Nanobody mutations against an ASCH domain-containing protein

The target is an ASCH domain-containing protein from Niallia.

Target sequence: MMHYEMKLYDEYFELVRKKIKKYEIRLNDEKRKVIEKGDTINFSNYSFPNKYITVVVKEKQYFHSFEDILNYTPLNSIGFLGESIESALDKIYKIYNENEERKLGVILLKIEPILIKNTEYNKNTITI

Starting nanobody, numbered sequentially along the chain: QVQLVESGGGLVQAGGSLRLSCAASGSISNIVLVGWYRQAPGKQRELVATILGDGKIIYADSVKGRFTISRDNAKNTVYLQMNSLKPEDTAVYYCRHIIRRNGNDNDYWGQGTQVTVSS

The two are predicted to dock like this:
């Protein structure tokens, strides 16, 4: 069992906390290739760096492209609420390079929260 | 390597305005977050305003309607326009950038600029 550190934008961080976002998507780069079922990820919030959510990786699937993921998985469960595939891809490609996508492929991680912590407000909240 | 230089701080009367600037130097590509945080004496550093890589802007509730964050990508500069300043806005203001390279997030902070709002 390995432990990883990642970050989420506040919008997606809150959707994980609410158990609406059940999947994480990433390039299958060297750091992500090693992530396996049963590993944990500690997500921090980009905007509020003292907020954390620890998740367990329930499943990992490989895809050739982000578009393939978006056609396979409900957009709401990834965090693209009420969005078209085109709109979601536009947001994705503001972060990720299409040439690296073609070279490396992408992964879909099924995630489940096991610990939520918010030290900025001097609160320790364990919420699922 | 990235350096951040804040400017535009100073002393201002309550109700006044200031504009902070944060010039970034070095290799600035693939911005994940740019923004402003502040720390008053004896308090924790808190978010003021951020622009995310997808363009979404987040403001602290205490500054909504009074402060405006913007950026000029050609100049690698982020701005904070502060209007209707209050004594409780007195703090050191820090510029922050998160830049992604090779799948890694690099978190940079400026040295800070003092803003003092007199009553």
């Amino acid at each position: 069992m390995m432990h990883y550190e990642m970050k989420l934008y506040d919008e997606y961080f809150e959707l994980v906390r609410k158990k609406i976002k059940k999947y994480e998507i990433r390039l299958n780069d060297e750091k992500r290739k090693v992530i396996e079922k049963g590993d944990t990820i500690n997500f921090s919030n980009y905007s509020f760096p003292n907020k954390y959510i620890t998740v367990v990786v329930k499943e990992k699937q490989y895809f050739h492209s982000f578009e393939d993921i978006l056609n396979y998985t409900p957009l709401n469960s990834i965090g693209f609420l009420g969005e078209s595939i085109e709109s979601a891809l536009d947001k994705i490609y503001k972060i990720y390079n299409e040439n690296e996508e073609r070279k490396l492929g992408v992964i879909l991680l099924k995630i489940e929260p096991i610990l939520i912590k918010n030290t900025e407000y001097n609160k320790n909240t364990i919420t699922i | 390597q990235v350096q951040l230089v804040e400017s535009g701080g100073g002393l201002v009367q309550a109700g006044g305005s200031l504009r902070l600037s944060c010039a970034a130097s070095g290799s600035i590509s693939n911005i994940v977050l740019v923004g402003w945080y502040r720390q008053a004496p004896g308090k924790q550093r808190e978010l003021v305003a951020t622009i995310l890589g997808d363009g979404k802007i987040i403001y602290a509730d205490s500054v909504k309607g009074r402060f405006t964050i913007s950026r000029d990508n050609a100049k690698n500069t982020v701005y904070l326009q502060m209007n209707s300043l209050k004594p409780e806005d007195t703090a050191v203001y820090y510029c922050r950038h998160i830049i992604r390279r090779n799948g890694n997030d690099n978190d940079y902070w400026g040295q800070g600029t003092q803003v003092t709002v007199s009553s």

All structures and binding outcomes here are computational predictions, and none has been measured.

1. What does G103A/D105S do to binding? Prediction: unaltered binding. In the starting nanobody, the Gly103 backbone in CDR3 hydrogen-bonds to target Arg32, while Asp105 hydrogen-bonds to and rests against target Tyr46. Alanine and serine only graze the target. New contacts, from binder Leu33 to target Ser47 and binder Arg100 to target Ile95, may offset the losses. The starting sequence remains the working design.

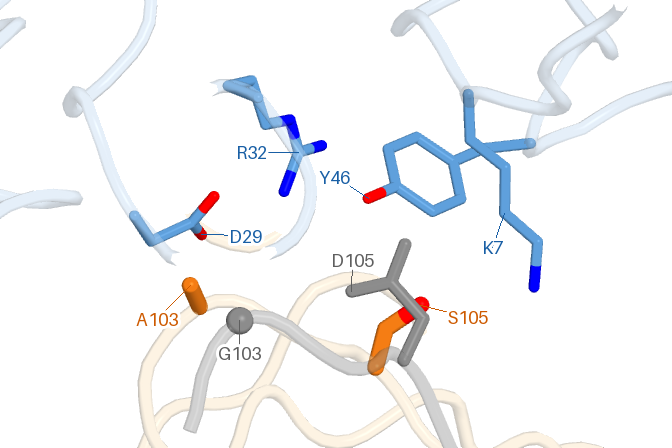
G103A/D105S, with old side chains in gray, new ones in orange, and target Lys7, Asp29, Arg32 and Tyr46 in blue. Each close-up shows one of several predicted models, with close polar atoms joined by dashes; the text follows the consensus of the predictions, so the two can differ.

2. Is binding increased, decreased or unchanged by L52P? Prediction: unchanged. Leucine at this CDR2 position lies against target Tyr9, and proline does too, suggesting that either nonpolar side chain can cover the ring. Binder Asp54 gains contact with target Tyr9 and Ile95 to no evident benefit, and the mutation is not kept.

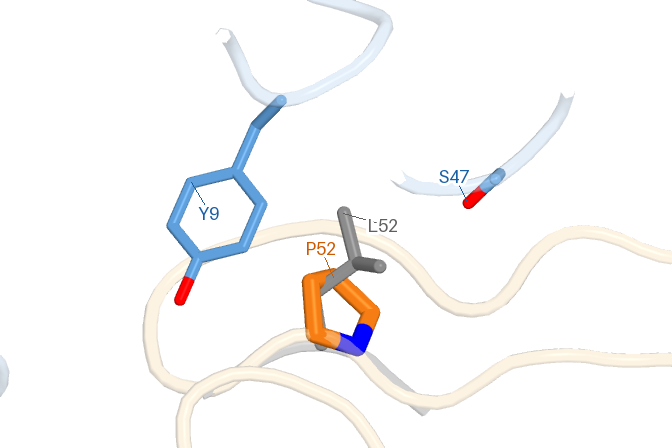
L52P with target Tyr9 and Ser47.

3. Is binding better after N104H, or not? Prediction: not better; about the same. Asn104 in CDR3 hydrogen-bonds to target Lys31, whereas histidine finds no lasting partner. The bond from binder Gly103 to target Arg32 also goes, so these polar contacts appear dispensable here. Asn104 stays.

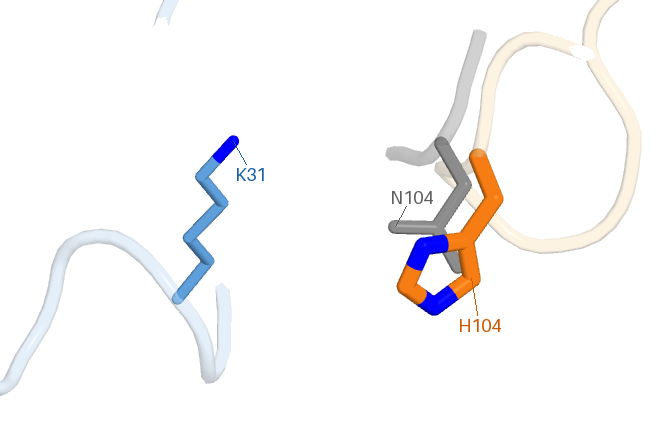
N104H with target Lys31.

4. What is the consequence of D54S/I98E? Prediction: greatly reduced binding. Asp54 in CDR2 originally just brushes target Tyr9 and Lys94, and Ile98 in CDR3 sits against target Tyr46. The variant cannot be placed reliably on the target, so its contacts are unknown. Putting a charge where a hydrophobic side chain meets an aromatic ring is a plausible cause, though this step does not separate the two mutations. Both are dropped.

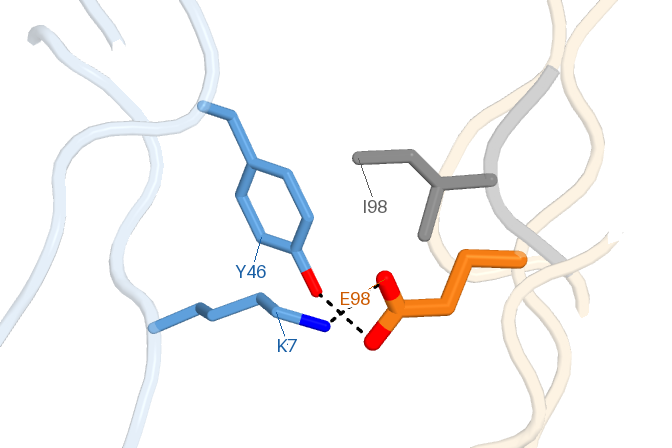
I98E with target Lys7 and Tyr46.

5. Does K56G raise binding, lower it or leave it unchanged? Prediction: unchanged. Glycine removes the salt bridge between CDR2 Lys56 and target Glu11, while binder Asp54 settles against target Tyr9. Salt bridges often contribute little when water competes for both charges, which may be the case here. The working design keeps its lysine.

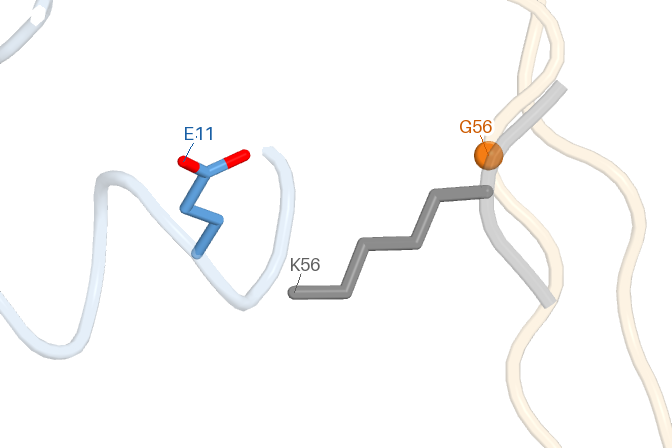
K56G with target Glu11.

6. Does L33T/N104W improve binding? Prediction: no, it is worse. Leu33 in CDR1 leans on target Tyr46, which the smaller threonine hardly reaches. In CDR3, tryptophan lies against target Lys31 in place of the asparagine's hydrogen bond. The nanobody shifts, and its Val32 loses hold of target Tyr9 and Tyr46. Thinner packing around Tyr46 may be the cost, but neither mutation can be blamed alone, and neither is kept.

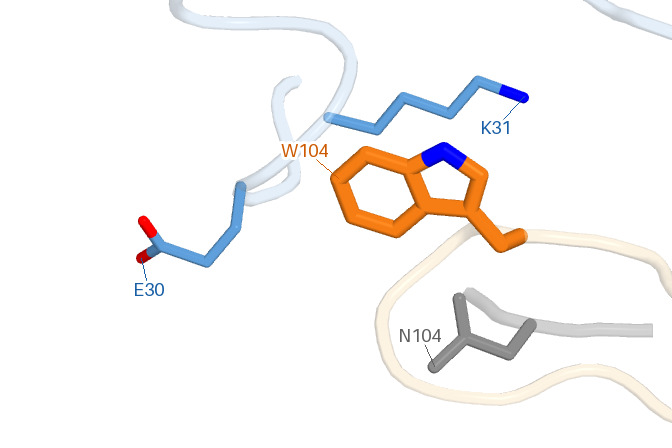
N104W with target Glu30 and Lys31.

7. How does I98F affect binding? Prediction: reduced binding. Phenylalanine keeps the isoleucine's contact with target Tyr46 and also reaches target Lys7. However, binder Asp105 loses both its hydrogen bond and its packing with Tyr46, and binder Gly103 releases target Arg32. The bulky ring may disturb the fit of the surrounding CDR3. Ile98 stays.

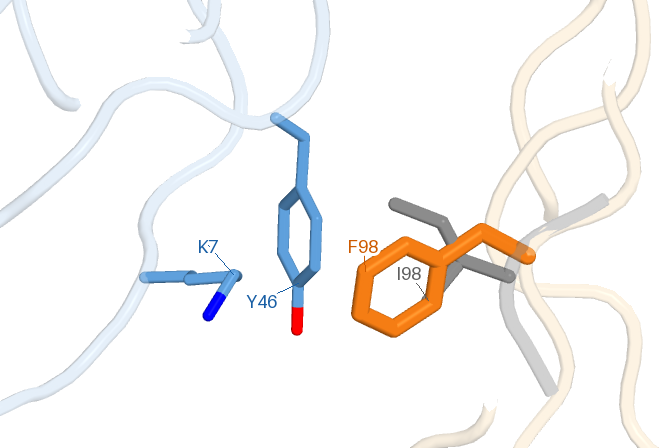
I98F with target Lys7 and Tyr46.

8. Is binding increased, decreased or unchanged with I98L? Prediction: decreased. Leucine still meets target Tyr46. The only contact lost is the bond from binder Gly103 to target Arg32, which goes without penalty in step 3, so the contacts do not explain the result. Since leucine and isoleucine are isomers, the site may be sensitive to where the side chain branches. The mutation is dropped.

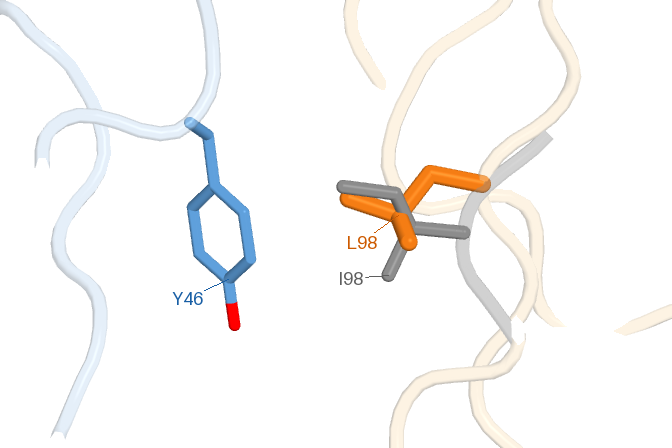
I98L with target Tyr46.

9. Is binding better after G53L, or not? Prediction: better, yes. Gly53 in CDR2 offers a backbone hydrogen bond to target Tyr9, and leucine trades this for packing against target Ile95. Binder Arg96 and Ile98 gain contact with target Pro49 and Lys7 respectively, while binder Val32 lets go of target Tyr9 and Tyr46. The added nonpolar contact probably outweighs the losses. G53L enters the working design.

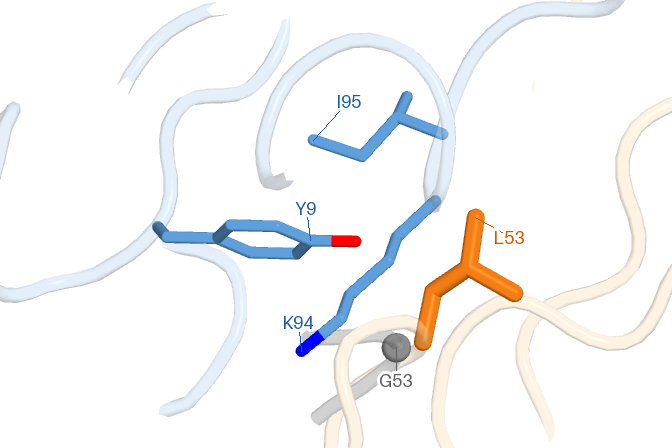
G53L with target Tyr9, Lys94 and Ile95.

10. What does I58N do to binding? Prediction: reduced binding. Ile58 in CDR2 only skims target Asp10 and Ser47, and asparagine makes no stable contact at all. Binder Thr50 also loses a hydrogen bond to target Ser47, although binder Val32 returns to target Tyr46. The isoleucine may help seat this part of CDR2, and it is retained.

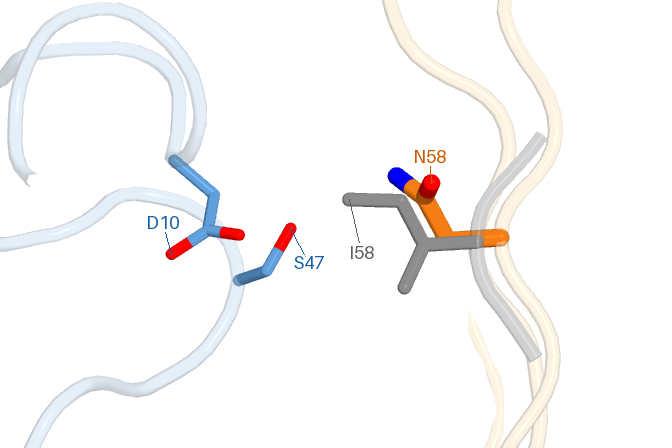
I58N with target Asp10 and Ser47.

11. Does binding rise, fall or hold steady with N30Q/L52V? Prediction: it rises. Asn30 in CDR1 has no consistent partner, while the longer glutamine just reaches target Ile95. Valine preserves the leucine's contact with target Tyr9. Binder Val32 now rests on target Tyr46 and binder Ile58 on target Asp10, hinting at a closer fit. The gain cannot be assigned to either mutation alone, and both are carried forward.

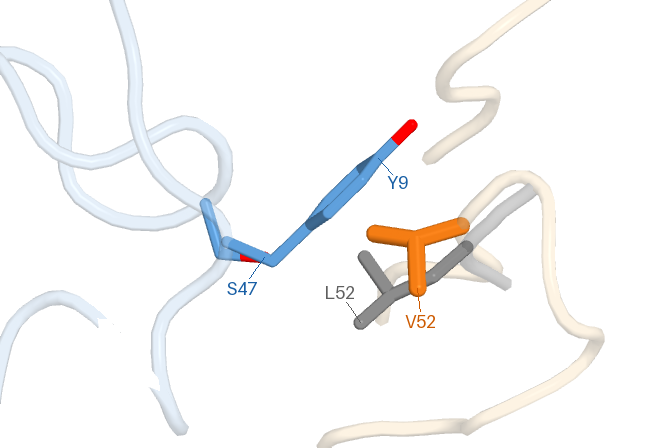
L52V with target Tyr9 and Ser47.

12. Is binding any better with I58L? Prediction: no, it is worse. Both side chains lie against target Asp10 and Phe48, and only the bond from binder Gly103 to target Arg32 disappears, leaving no clear explanation in the contacts. Together with step 10, this suggests that the shape of isoleucine matters as well as its nonpolar character. Ile58 stays.

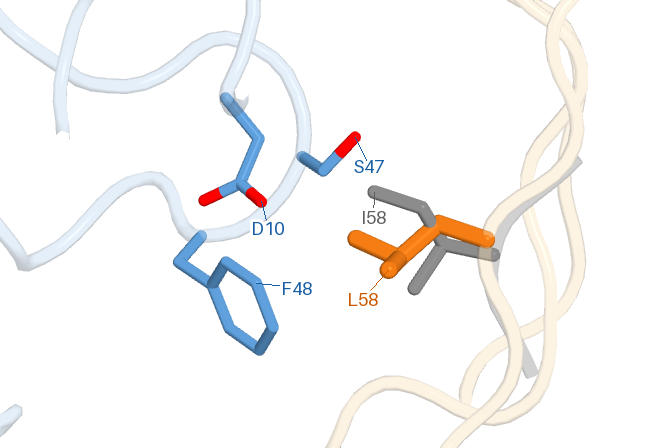
I58L with target Asp10, Ser47 and Phe48.

13. What is the consequence of V52Q? Prediction: enhanced binding. Glutamine lies against target Tyr9 as valine does, and the backbones of binder Val32 and Leu53 now hydrogen-bond to that tyrosine. Binder Lys56 is no longer close to the like charge of target Lys91, though binder Arg100 approaches target Arg26. The longer, flexible side chain may let the loops recover the bonds given up in step 9. V52Q joins the working design.

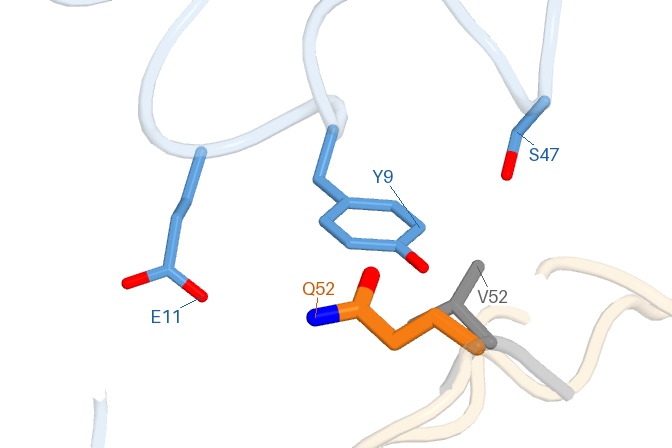
V52Q with target Tyr9, Glu11 and Ser47.

14. Is binding increased, decreased or unchanged by I98Y? Prediction: sharply decreased. Tyrosine contacts target Lys7 and Tyr46 just as isoleucine does, and binder Val32 gains packing with target Tyr9. But binder Gln30 loses a hydrogen bond to the backbone of target Ile95, and binder Thr50 and Arg96 lose packing with target Ser47 and Pro49 respectively. As in step 7, an aromatic ring seems too bulky for this site. The mutation is dropped.

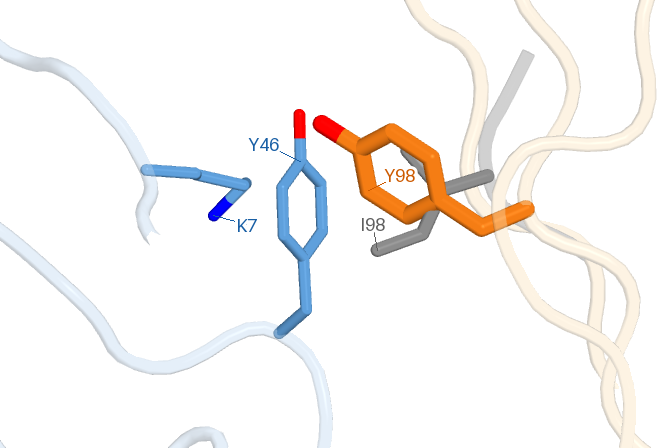
I98Y with target Lys7 and Tyr46.

15. Does D54E make binding better? Prediction: not better; about the same. Binder Asp54 brushes target Lys94, and glutamate brushes both that residue and target Lys91. The charges are complementary, but no salt bridge forms, which may be why the extra length adds nothing. Asp54 stays.

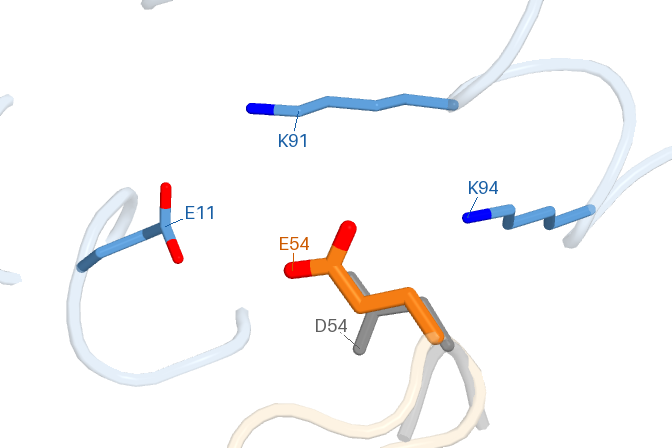
D54E with target Glu11, Lys91 and Lys94.

16. How does T50S/D54F affect binding? Prediction: greatly reduced binding. In CDR2, serine keeps the threonine's hydrogen bond to target Ser47 but loses its packing there. Phenylalanine spreads across target Lys91, Lys94 and Ile95, where aspartate makes only slight contact with Lys94. Despite new hydrogen bonds from binder Gln30 and Gln52, binder Leu47 leaves target Ser47 and binder Leu53 loses its backbone bond to target Tyr9. Those losses may outweigh the new contacts, though either mutation could be responsible. Neither is kept.

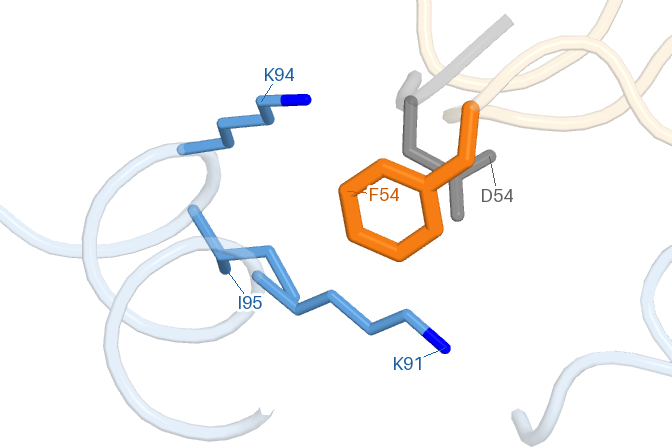
D54F with target Lys91, Lys94 and Ile95.

Which design is best overall? The one carrying N30Q/L52Q/G53L, which has a confidently modelled interface and is predicted to bind far better than the start.

Final sequence: QVQLVESGGGLVQAGGSLRLSCAASGSISQIVLVGWYRQAPGKQRELVATIQLDGKIIYADSVKGRFTISRDNAKNTVYLQMNSLKPEDTAVYYCRHIIRRNGNDNDYWGQGTQVTVSS

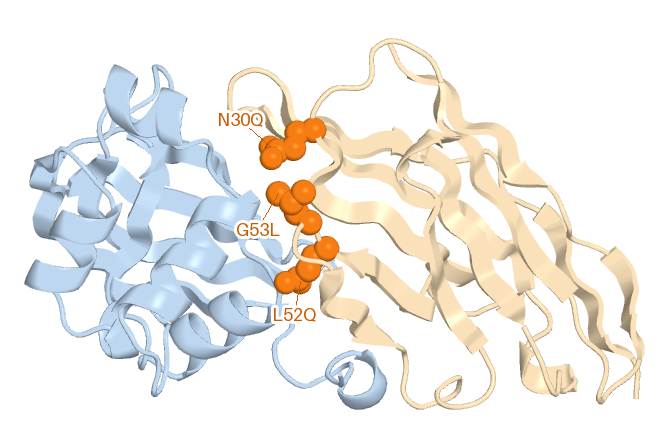
The final complex, with the target in pale blue, the binder in pale orange and the side chains changed by N30Q/L52Q/G53L as orange spheres.

What does this target want from a binder? The predictions favor a close fit around target Tyr46 and Tyr9, both in loops. Tyr46 is surrounded by the aliphatic side chains of binder Val32, Leu33 and Ile98, with hydrogen bonds from binder Arg96, Arg100 and Asp105. Neighbouring target Ser47 and Phe48 are held between framework Tyr37 and Leu47 and CDR2 Thr50 and Ile58. At Tyr9, the favored arrangement has glutamine at binder position 52 and backbone hydrogen bonds from positions 32 and 53. A hydrophobic leucine at 53 extends the interface to helical target Lys94 and Ile95, where binder Gln30 adds a hydrogen bond.

The predictions also favor keeping isoleucine at binder positions 58 and 98, since even leucine does worse at both. They argue against asparagine at 58 and against aromatic rings, and probably a negative charge, at 98. The pairs L33T/N104W and T50S/D54F, each of which trims a packing side chain while adding a large ring elsewhere, are also disfavored. The polar contacts of binder positions 56 and 103 to 105 appear more forgiving, although none of the changes confined to those positions improves predicted binding.